# Fitting an antibody Fv to a putative acyl carrier protein

The target, a putative acyl carrier protein from Termititenax: MSIKETIQKTIKEHFAAFYKKPLAPGDNLFAQGVLDSMGIVGLITYLEEKLQAVIEPEDITEENFATIETIAALVQKKIK

The starting antibody Fv: VH: QVQLVQSGPEVKKPGTSMKISCKASGFDSTDLAIQWVRQARGQRLEWIGWIALGLGYKNYAQKFQERVTITRDMSTSTAYMELSSLRSEDTAVYYCAARDDFPPAKQYWGQGTLVTVSS VL: DIQMTQSPSSLSASVGDRVTITCRASQSIGSALNWYQQKPGRAPKLLIYAASNLQSGVPSRFSGSGSGTDFTLTISSLQPEDFATYYCQQSFKFPLTFGQGTKLEIK

Modelled complex:
Amino acid sequence: MSIKETIQKTIKEHFAAFYKKPLAPGDNLFAQGVLDSMGIVGLITYLEEKLQAVIEPEDITEENFATIETIAALVQKKIK
Amino acid sequence: QVQLVQSGPEVKKPGTSMKISCKASGFDSTDLAIQWVRQARGQRLEWIGWIALGLGYKNYAQKFQERVTITRDMSTSTAYMELSSLRSEDTAVYYCAARDDFPPAKQYWGQGTLVTVSS
Amino acid sequence: DIQMTQSPSSLSASVGDRVTITCRASQSIGSALNWYQQKPGRAPKLLIYAASNLQSGVPSRFSGSGSGTDFTLTISSLQPEDFATYYCQQSFKFPLTFGQGTKLEIK
């Protein structure tokens, strides 16, 4: 399993804990109502704990957190 | 026993500031986003902003940007919301809210704090 | 900001009725729509998240539907404890915004 596939799987597992409908990697998480201001902190902490990805304040943008794909791309940059 | 407990009601004069506390206890989440929402009598709910208790990230609605300050104290799991230059239209019940990200991922609200601005 | 408009502003209904409340967003928000119930002097209570997902502990007579700009909250058989004010709220974009509310009263 590639590092990219591992990152996406880990992100999906976070959302599967509280969102029971299918999520495709390109689905907009805000538009689906899966991610909002209350959920961003939980996700960031989860990514740091599970993947060692430290998210900086400037990384917290609608574009970067729009989909599982974009979150995974951000995480991959952070875990060198 | 998950809860958010807010400070008590306040009566303020126009032009002064008010500061409300919101203490979180019993949450299993590793961090919490505390949101602040207000509601004037007979009006809709209005979102003010949020803060992450642990990480410290925050964001304000543009309407409040010039007058609101949201802070936190990690050691007591408490968020604070301060609104300056108070006017009569700031009279409202102020709520804090957060979601526990552990299943069943419930949303919790503080009991509300009535702030009355009158001369 | 994304404006949320609810209809009707108030309605009267009897126990056992089917009740429908609608919410329109000023732009597409996908399914990023929550429904809240609020009783006088109480904090809001989340009923529906992501347009159609029932929050844990909420009775199954509540349901939500819609996507894009038009959303509906339905109560299939109204109970005495359901008389309250209902709000929709978009979670698509900051600032988060609420509808003006729908007051549901006993007929």

Binder residues carry H: for the heavy chain or L: for the light, and target residues have no prefix. Numbering is sequential along each chain.

The site is mostly helical. Phe30, Ala31, Met38 and Val41 offer nonpolar surface, while Asp36, Glu48 and Glu62 supply negative charge. Initially the heavy chain covers Met38 and Val41, and the light chain lies against Phe30, Ala31 and Ser37.

All structures and outcomes here are predicted rather than measured, so real binding may differ. Each step modifies the baseline, the best design so far, and is compared with it.

## 1. H:Tyr57, H:Arg99 and L:Ala32

Phenylalanine in place of H:Tyr57, isoleucine in place of H:Arg99 and valine in place of L:Ala32 leave predicted affinity about the same, so the baseline stands. Without its hydroxyl, H:Phe57 cannot hydrogen bond to the Ile55 backbone, and H:Ile99 gives up a salt bridge with Asp36. New contacts may compensate: L:Val32 rests against Asp36, and L:Ser91 hydrogen bonds to it.

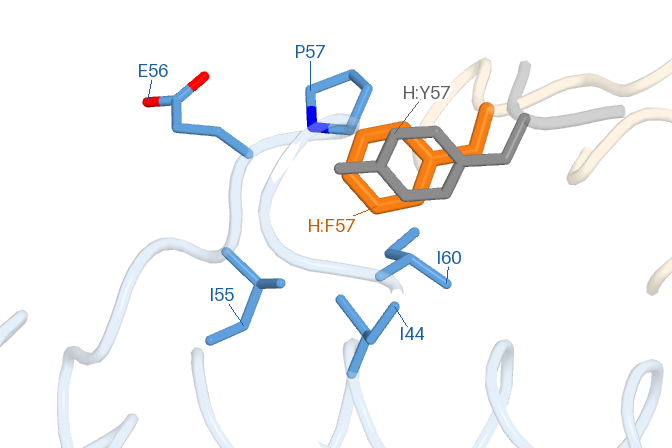
Phenylalanine (orange) in place of H:Tyr57 (gray), with target Ile44, Ile55, Pro57 and Ile60 in blue. Throughout, dashed lines are the polar contacts of just the one model drawn; the description keeps to bonds found in a majority of the models.

## 2. L:Gly30

Tyrosine in place of L:Gly30 is expected to enhance affinity greatly, and it enters the baseline. Glycine only grazes Ala31, whereas tyrosine lies against Phe30 and Ala31 and hydrogen bonds to Glu62. A ring with a polar tip plausibly suits this nonpolar patch bordered by a carboxylate. The binder also shifts, gaining hydrogen bonds from L:Ser31 and L:Ser91 while losing some contact with Val41.

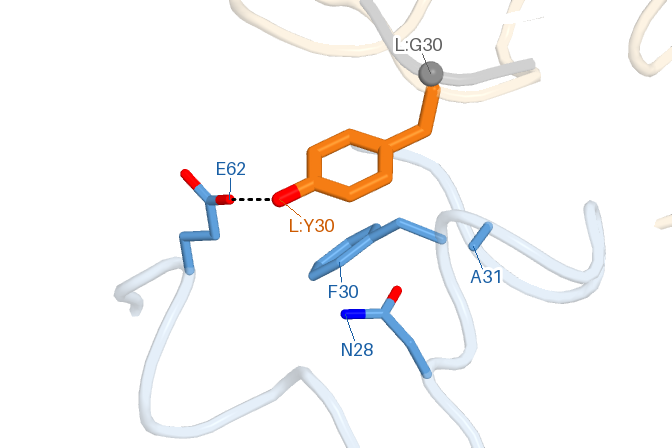
Tyrosine in place of L:Gly30 near Phe30, Ala31 and Glu62, with the old binder overlaid on the new pose.

## 3. L:Ala32

With asparagine in place of L:Ala32, predicted affinity is lower, and alanine stays. Alanine scarcely reaches Asp36, while asparagine presses against it and hydrogen bonds to the Leu35 backbone. These added contacts do not explain the decline.

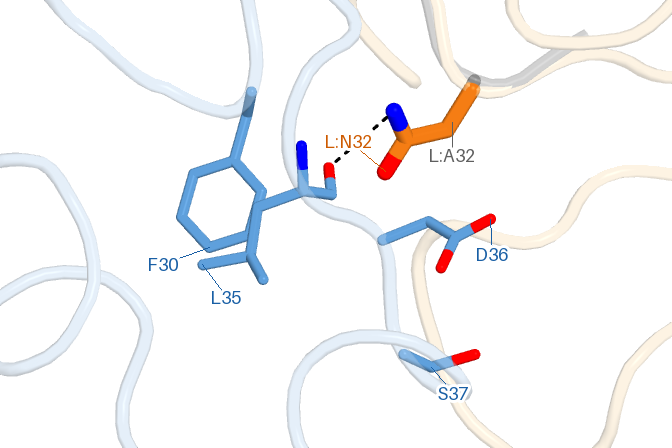
Asparagine in place of L:Ala32, beside Leu35 and Asp36.

## 4. L:Leu96

Phenylalanine in place of L:Leu96 is predicted to weaken binding and is dropped. Leucine brushes Met38, and the ring meets both Ser37 and Met38. However, L:Lys93 loses its backbone hydrogen bond to Ser37 and L:Phe94 leaves Met38, suggesting that the extra bulk disturbs its neighbours.

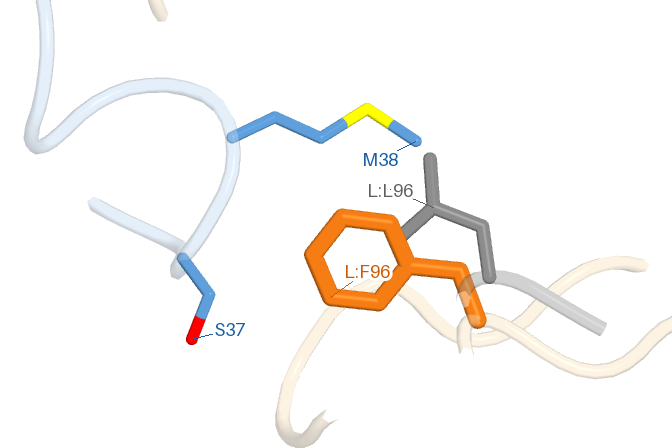
Phenylalanine in place of L:Leu96, with Ser37 and Met38.

## 5. H:Phe102, L:Ser91 and L:Leu96

A design with arginine in place of H:Phe102, leucine in place of L:Ser91 and glutamine in place of L:Leu96 is expected to be a weaker binder and is set aside. Arginine gives up the ring's packing against Leu35 and Gly39, and leucine cannot keep serine's hydrogen bond to Asp36. Either loss might outweigh glutamine's new bond to Ser37.

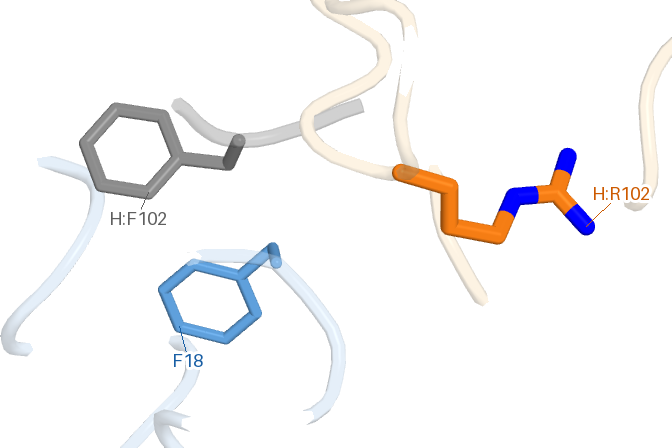
Arginine in place of H:Phe102 near Phe18, with the old binder overlaid on the new pose.

## 6. H:Pro104, L:Ala32 and L:Phe92

Alanine in place of H:Pro104, methionine in place of L:Ala32 and histidine in place of L:Phe92 make the Fv less likely to bind, by the model. None is kept. Methionine reaches Phe30, Gly33 and Asp36, but alanine loses proline's contact with Phe18, and histidine retains Glu62 while releasing Phe30. Their effects cannot be separated here.

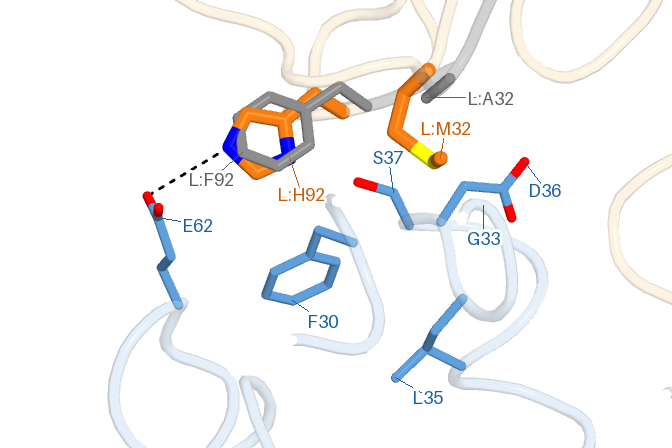
Histidine in place of L:Phe92 and methionine in place of L:Ala32, around Phe30, Asp36 and Glu62.

## 7. L:Phe92

Glycine in place of L:Phe92 is expected to reduce affinity, so phenylalanine remains. The backbone hydrogen bond to Ser37 survives, but packing against Phe30 and Glu62 disappears. The ring's cover of Phe30, also lost with histidine, probably matters.

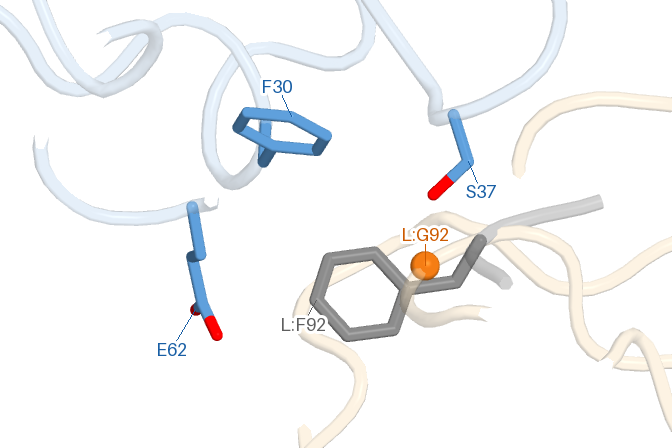
Glycine in place of L:Phe92, with Phe30, Ser37 and Glu62.

## 8. L:Ser31

Tryptophan in place of L:Ser31 lowers predicted affinity and is discarded. Serine hydrogen bonds to the backbone of target Ala31, whereas tryptophan simply leans on that residue. The indole may be too bulky so close to the target's backbone.

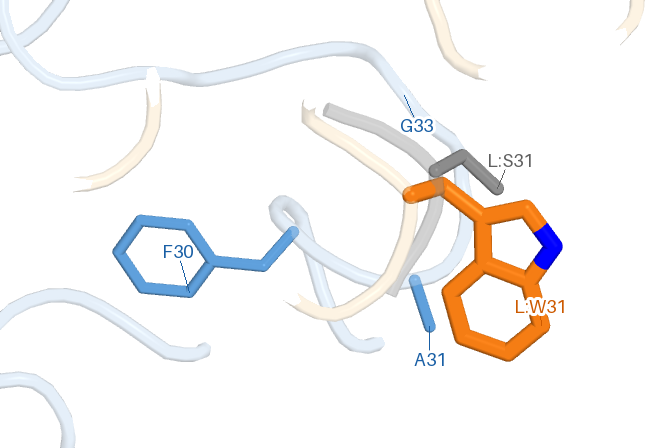
Tryptophan in place of L:Ser31, near target Phe30, Ala31 and Gly33.

## 9. H:Phe102, H:Pro103 and L:Ala32

Histidine in place of both H:Phe102 and L:Ala32, with leucine in place of H:Pro103, is predicted to weaken binding. The baseline holds. H:His102 trades Leu35 and Gly39 for His14, Phe18 and Gly42, and leucine makes less contact with Phe18 than proline does. L:His32 hydrogen bonds to the Phe30 and Leu35 backbones, but L:Ser31 and L:Phe92 lose their own bonds, perhaps through crowding.

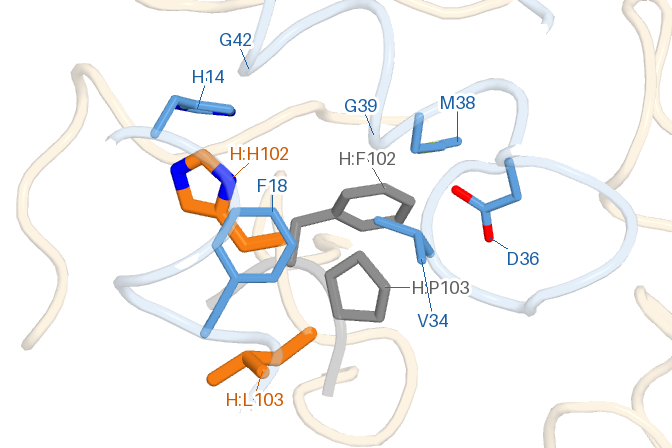
Histidine in place of H:Phe102 and leucine in place of H:Pro103, with His14, Phe18, Gly39 and Gly42.

## 10. L:Ser31

With alanine in place of L:Ser31, predicted affinity is higher, giving a new baseline. Serine's hydrogen bond to target Ala31 goes, as do the backbone bonds from L:Phe92 and L:Lys93 to Ser37. Alanine only skims Phe30, Ala31 and Gly33, so the contacts leave the gain unexplained. Set beside tryptophan, it suggests that small size matters more here than a hydroxyl.

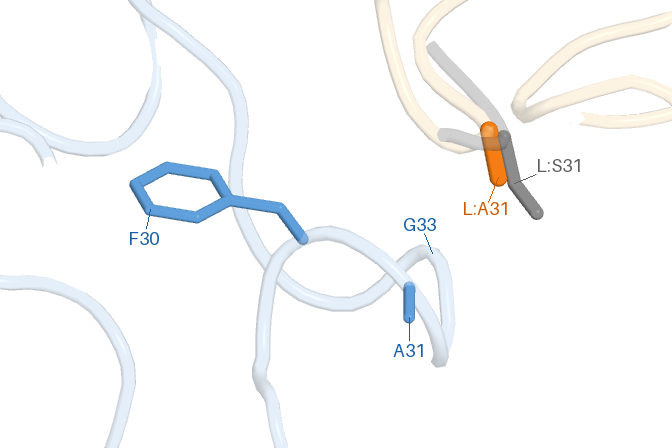
Alanine in place of L:Ser31, near target Phe30, Ala31 and Gly33.

## 11. H:Ala52, H:Phe102 and H:Pro104

Tyrosine in place of both H:Ala52 and H:Phe102, with lysine in place of H:Pro104, leaves expected affinity essentially unchanged and is not adopted. H:Tyr52 reaches Val41 and Thr45, where alanine has no lasting contact. H:Tyr102 keeps Leu35 and adds Asp36 but loses Phe18, Val34 and Gly39. Lysine, like proline in this baseline, has no stable partner. Gains and losses may cancel.

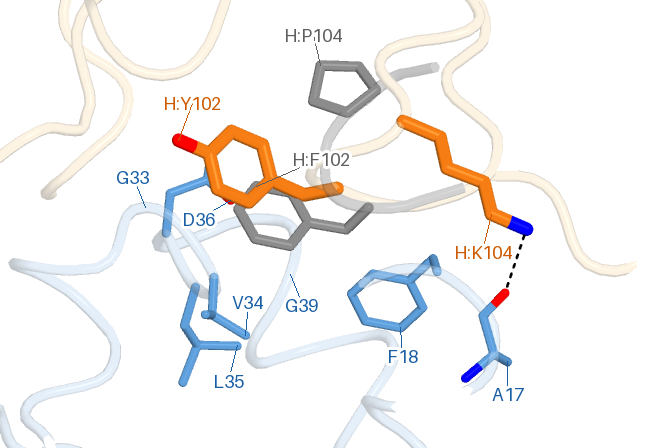
Tyrosine in place of H:Phe102 and lysine in place of H:Pro104, with Phe18, Leu35 and Asp36.

## 12. H:Phe102, L:Tyr30 and L:Lys93

Leucine in place of H:Phe102, isoleucine in place of L:Tyr30 and tyrosine in place of L:Lys93 are expected to reduce affinity sharply, and all are dropped. Leucine keeps only Phe18 among the ring's partners, while L:Tyr93, like lysine, hardly meets Ser37. Isoleucine loses Ala31 and the hydrogen bond to Glu62. Step 2 makes that a likely contributor, although it is not isolated here.

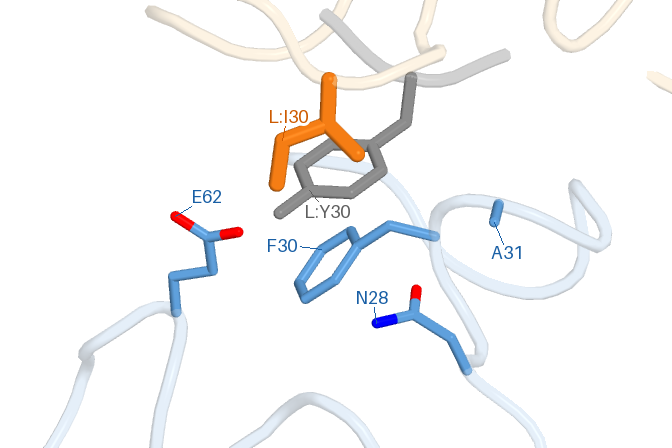
Isoleucine in place of L:Tyr30, with Phe30, Ala31 and Glu62.

## 13. L:Phe94

Tyrosine in place of L:Phe94 makes little difference to predicted affinity, so phenylalanine stays. Both rings lie against Ser37. Tyrosine adds a hydrogen bond to its backbone but loses Met38, apparently an even exchange.

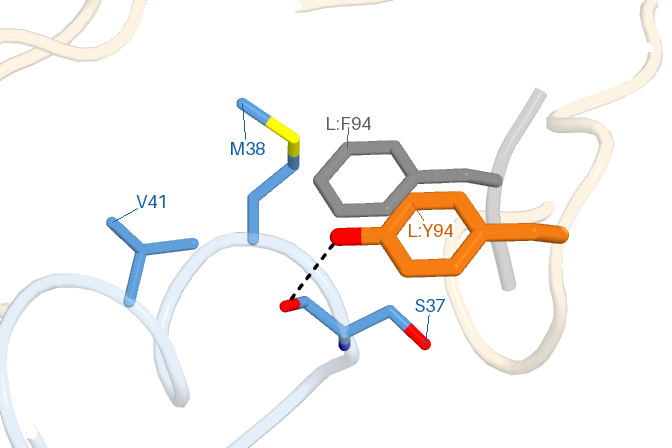
Tyrosine in place of L:Phe94, beside Ser37, Met38 and Val41.

## 14. H:Asp31, H:Leu55 and H:Pro103

With asparagine in place of H:Asp31, arginine in place of H:Leu55 and serine in place of H:Pro103, the Fv is expected to be a stronger binder. All three join the baseline. Arginine exchanges leucine's contact with Thr45 for a salt bridge with Glu48. Asparagine, like aspartate, grazes Thr45, and serine makes no lasting contact. Meanwhile H:Phe102 leaves Phe18 for Val41 and Gly42, and H:Tyr57 also meets Val41. Charge pairing and repacking may both contribute.

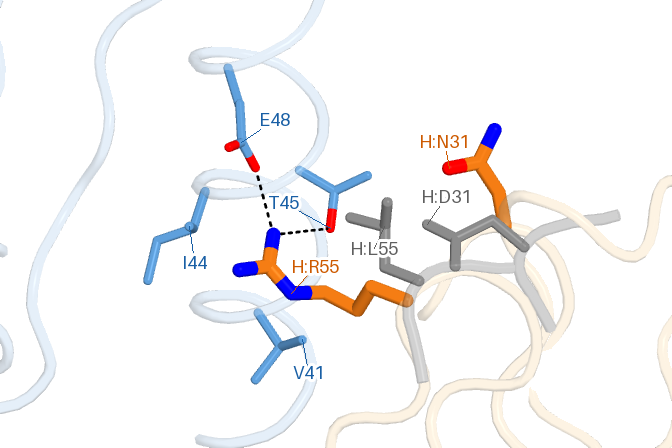
Arginine in place of H:Leu55 and asparagine in place of H:Asp31, with Val41, Thr45 and Glu48.

## 15. H:Phe102, H:Ser103 and L:Phe94

Tyrosine in place of both H:Phe102 and L:Phe94, with proline in place of H:Ser103, gives lower predicted affinity and is not retained. Proline meets Phe18, but H:Tyr102 loses Val41 and Gly42, and H:Tyr57 also leaves Val41. L:Tyr94 repeats its neutral exchange from step 13, which points toward the heavy-chain substitutions as the cause.

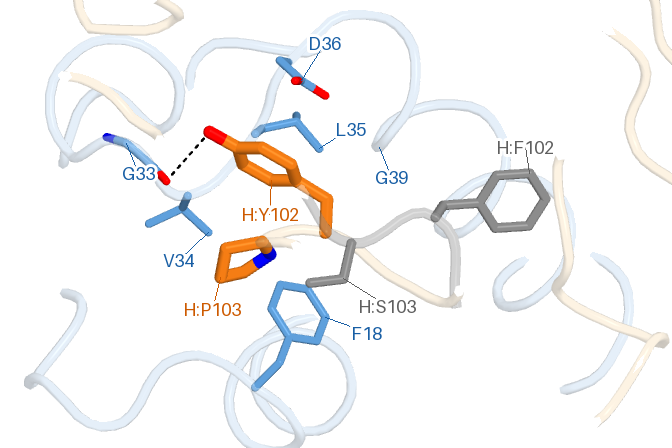
Tyrosine in place of H:Phe102 and proline in place of H:Ser103 near Phe18, Leu35 and Gly39, with the old binder overlaid on the new pose.

## 16. H:Ser103

Proline in place of H:Ser103, on its own, is predicted to weaken binding, so serine stays. Proline and H:Phe102 both gain contact with Phe18, but H:Phe102 leaves Val41, and H:Gln35 and H:Trp50 lose Met38. Proline's rigid backbone may steer the loop toward a less useful surface, which suggests that serine contributes to the gain in step 14.

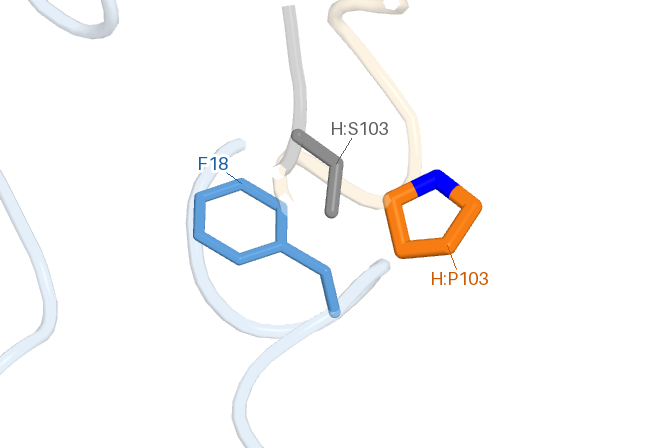
Proline in place of H:Ser103, beside Phe18.

## What this target wants

The best design comes from step 14: VH: QVQLVQSGPEVKKPGTSMKISCKASGFDSTNLAIQWVRQARGQRLEWIGWIALGRGYKNYAQKFQERVTITRDMSTSTAYMELSSLRSEDTAVYYCAARDDFSPAKQYWGQGTLVTVSS VL: DIQMTQSPSSLSASVGDRVTITCRASQSIYAALNWYQQKPGRAPKLLIYAASNLQSGVPSRFSGSGSGTDFTLTISSLQPEDFATYYCQQSFKFPLTFGQGTKLEIK

It carries the substitutions L:Tyr30, L:Ala31, H:Asn31, H:Arg55 and H:Ser103. Its predicted affinity is much higher than the starting design's, and its interface is modelled with confidence.

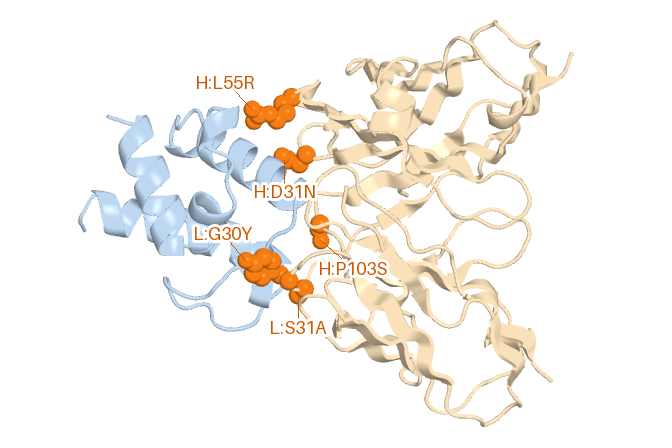
The final complex, with the target pale blue, the binder pale orange and side chains that differ from the start as orange spheres.

The predictions favor aromatic cover of the nonpolar surfaces. L:Tyr30, the source of the largest gain, joins L:Phe92 over target Phe30 and offers its hydroxyl to Glu62. H:Trp50, H:Tyr57, H:Phe102 and L:Phe94 cover the Met38 and Val41 patch.

They also favor complementary partners for the other acidic residues: H:Arg55 for Glu48, and H:Arg99 and L:Ser91 for Asp36, although none is tested alone. Small residues are preferred beside the rings, namely alanine at L:31 and serine at H:103.

The model argues against tryptophan at L:31, glycine at L:92, phenylalanine at L:96 and proline at H:103. Enlarging L:Ala32 never yields a predicted gain, and asparagine there is unfavorable despite an added hydrogen bond. At this site, extra contacts alone do not ensure higher predicted affinity.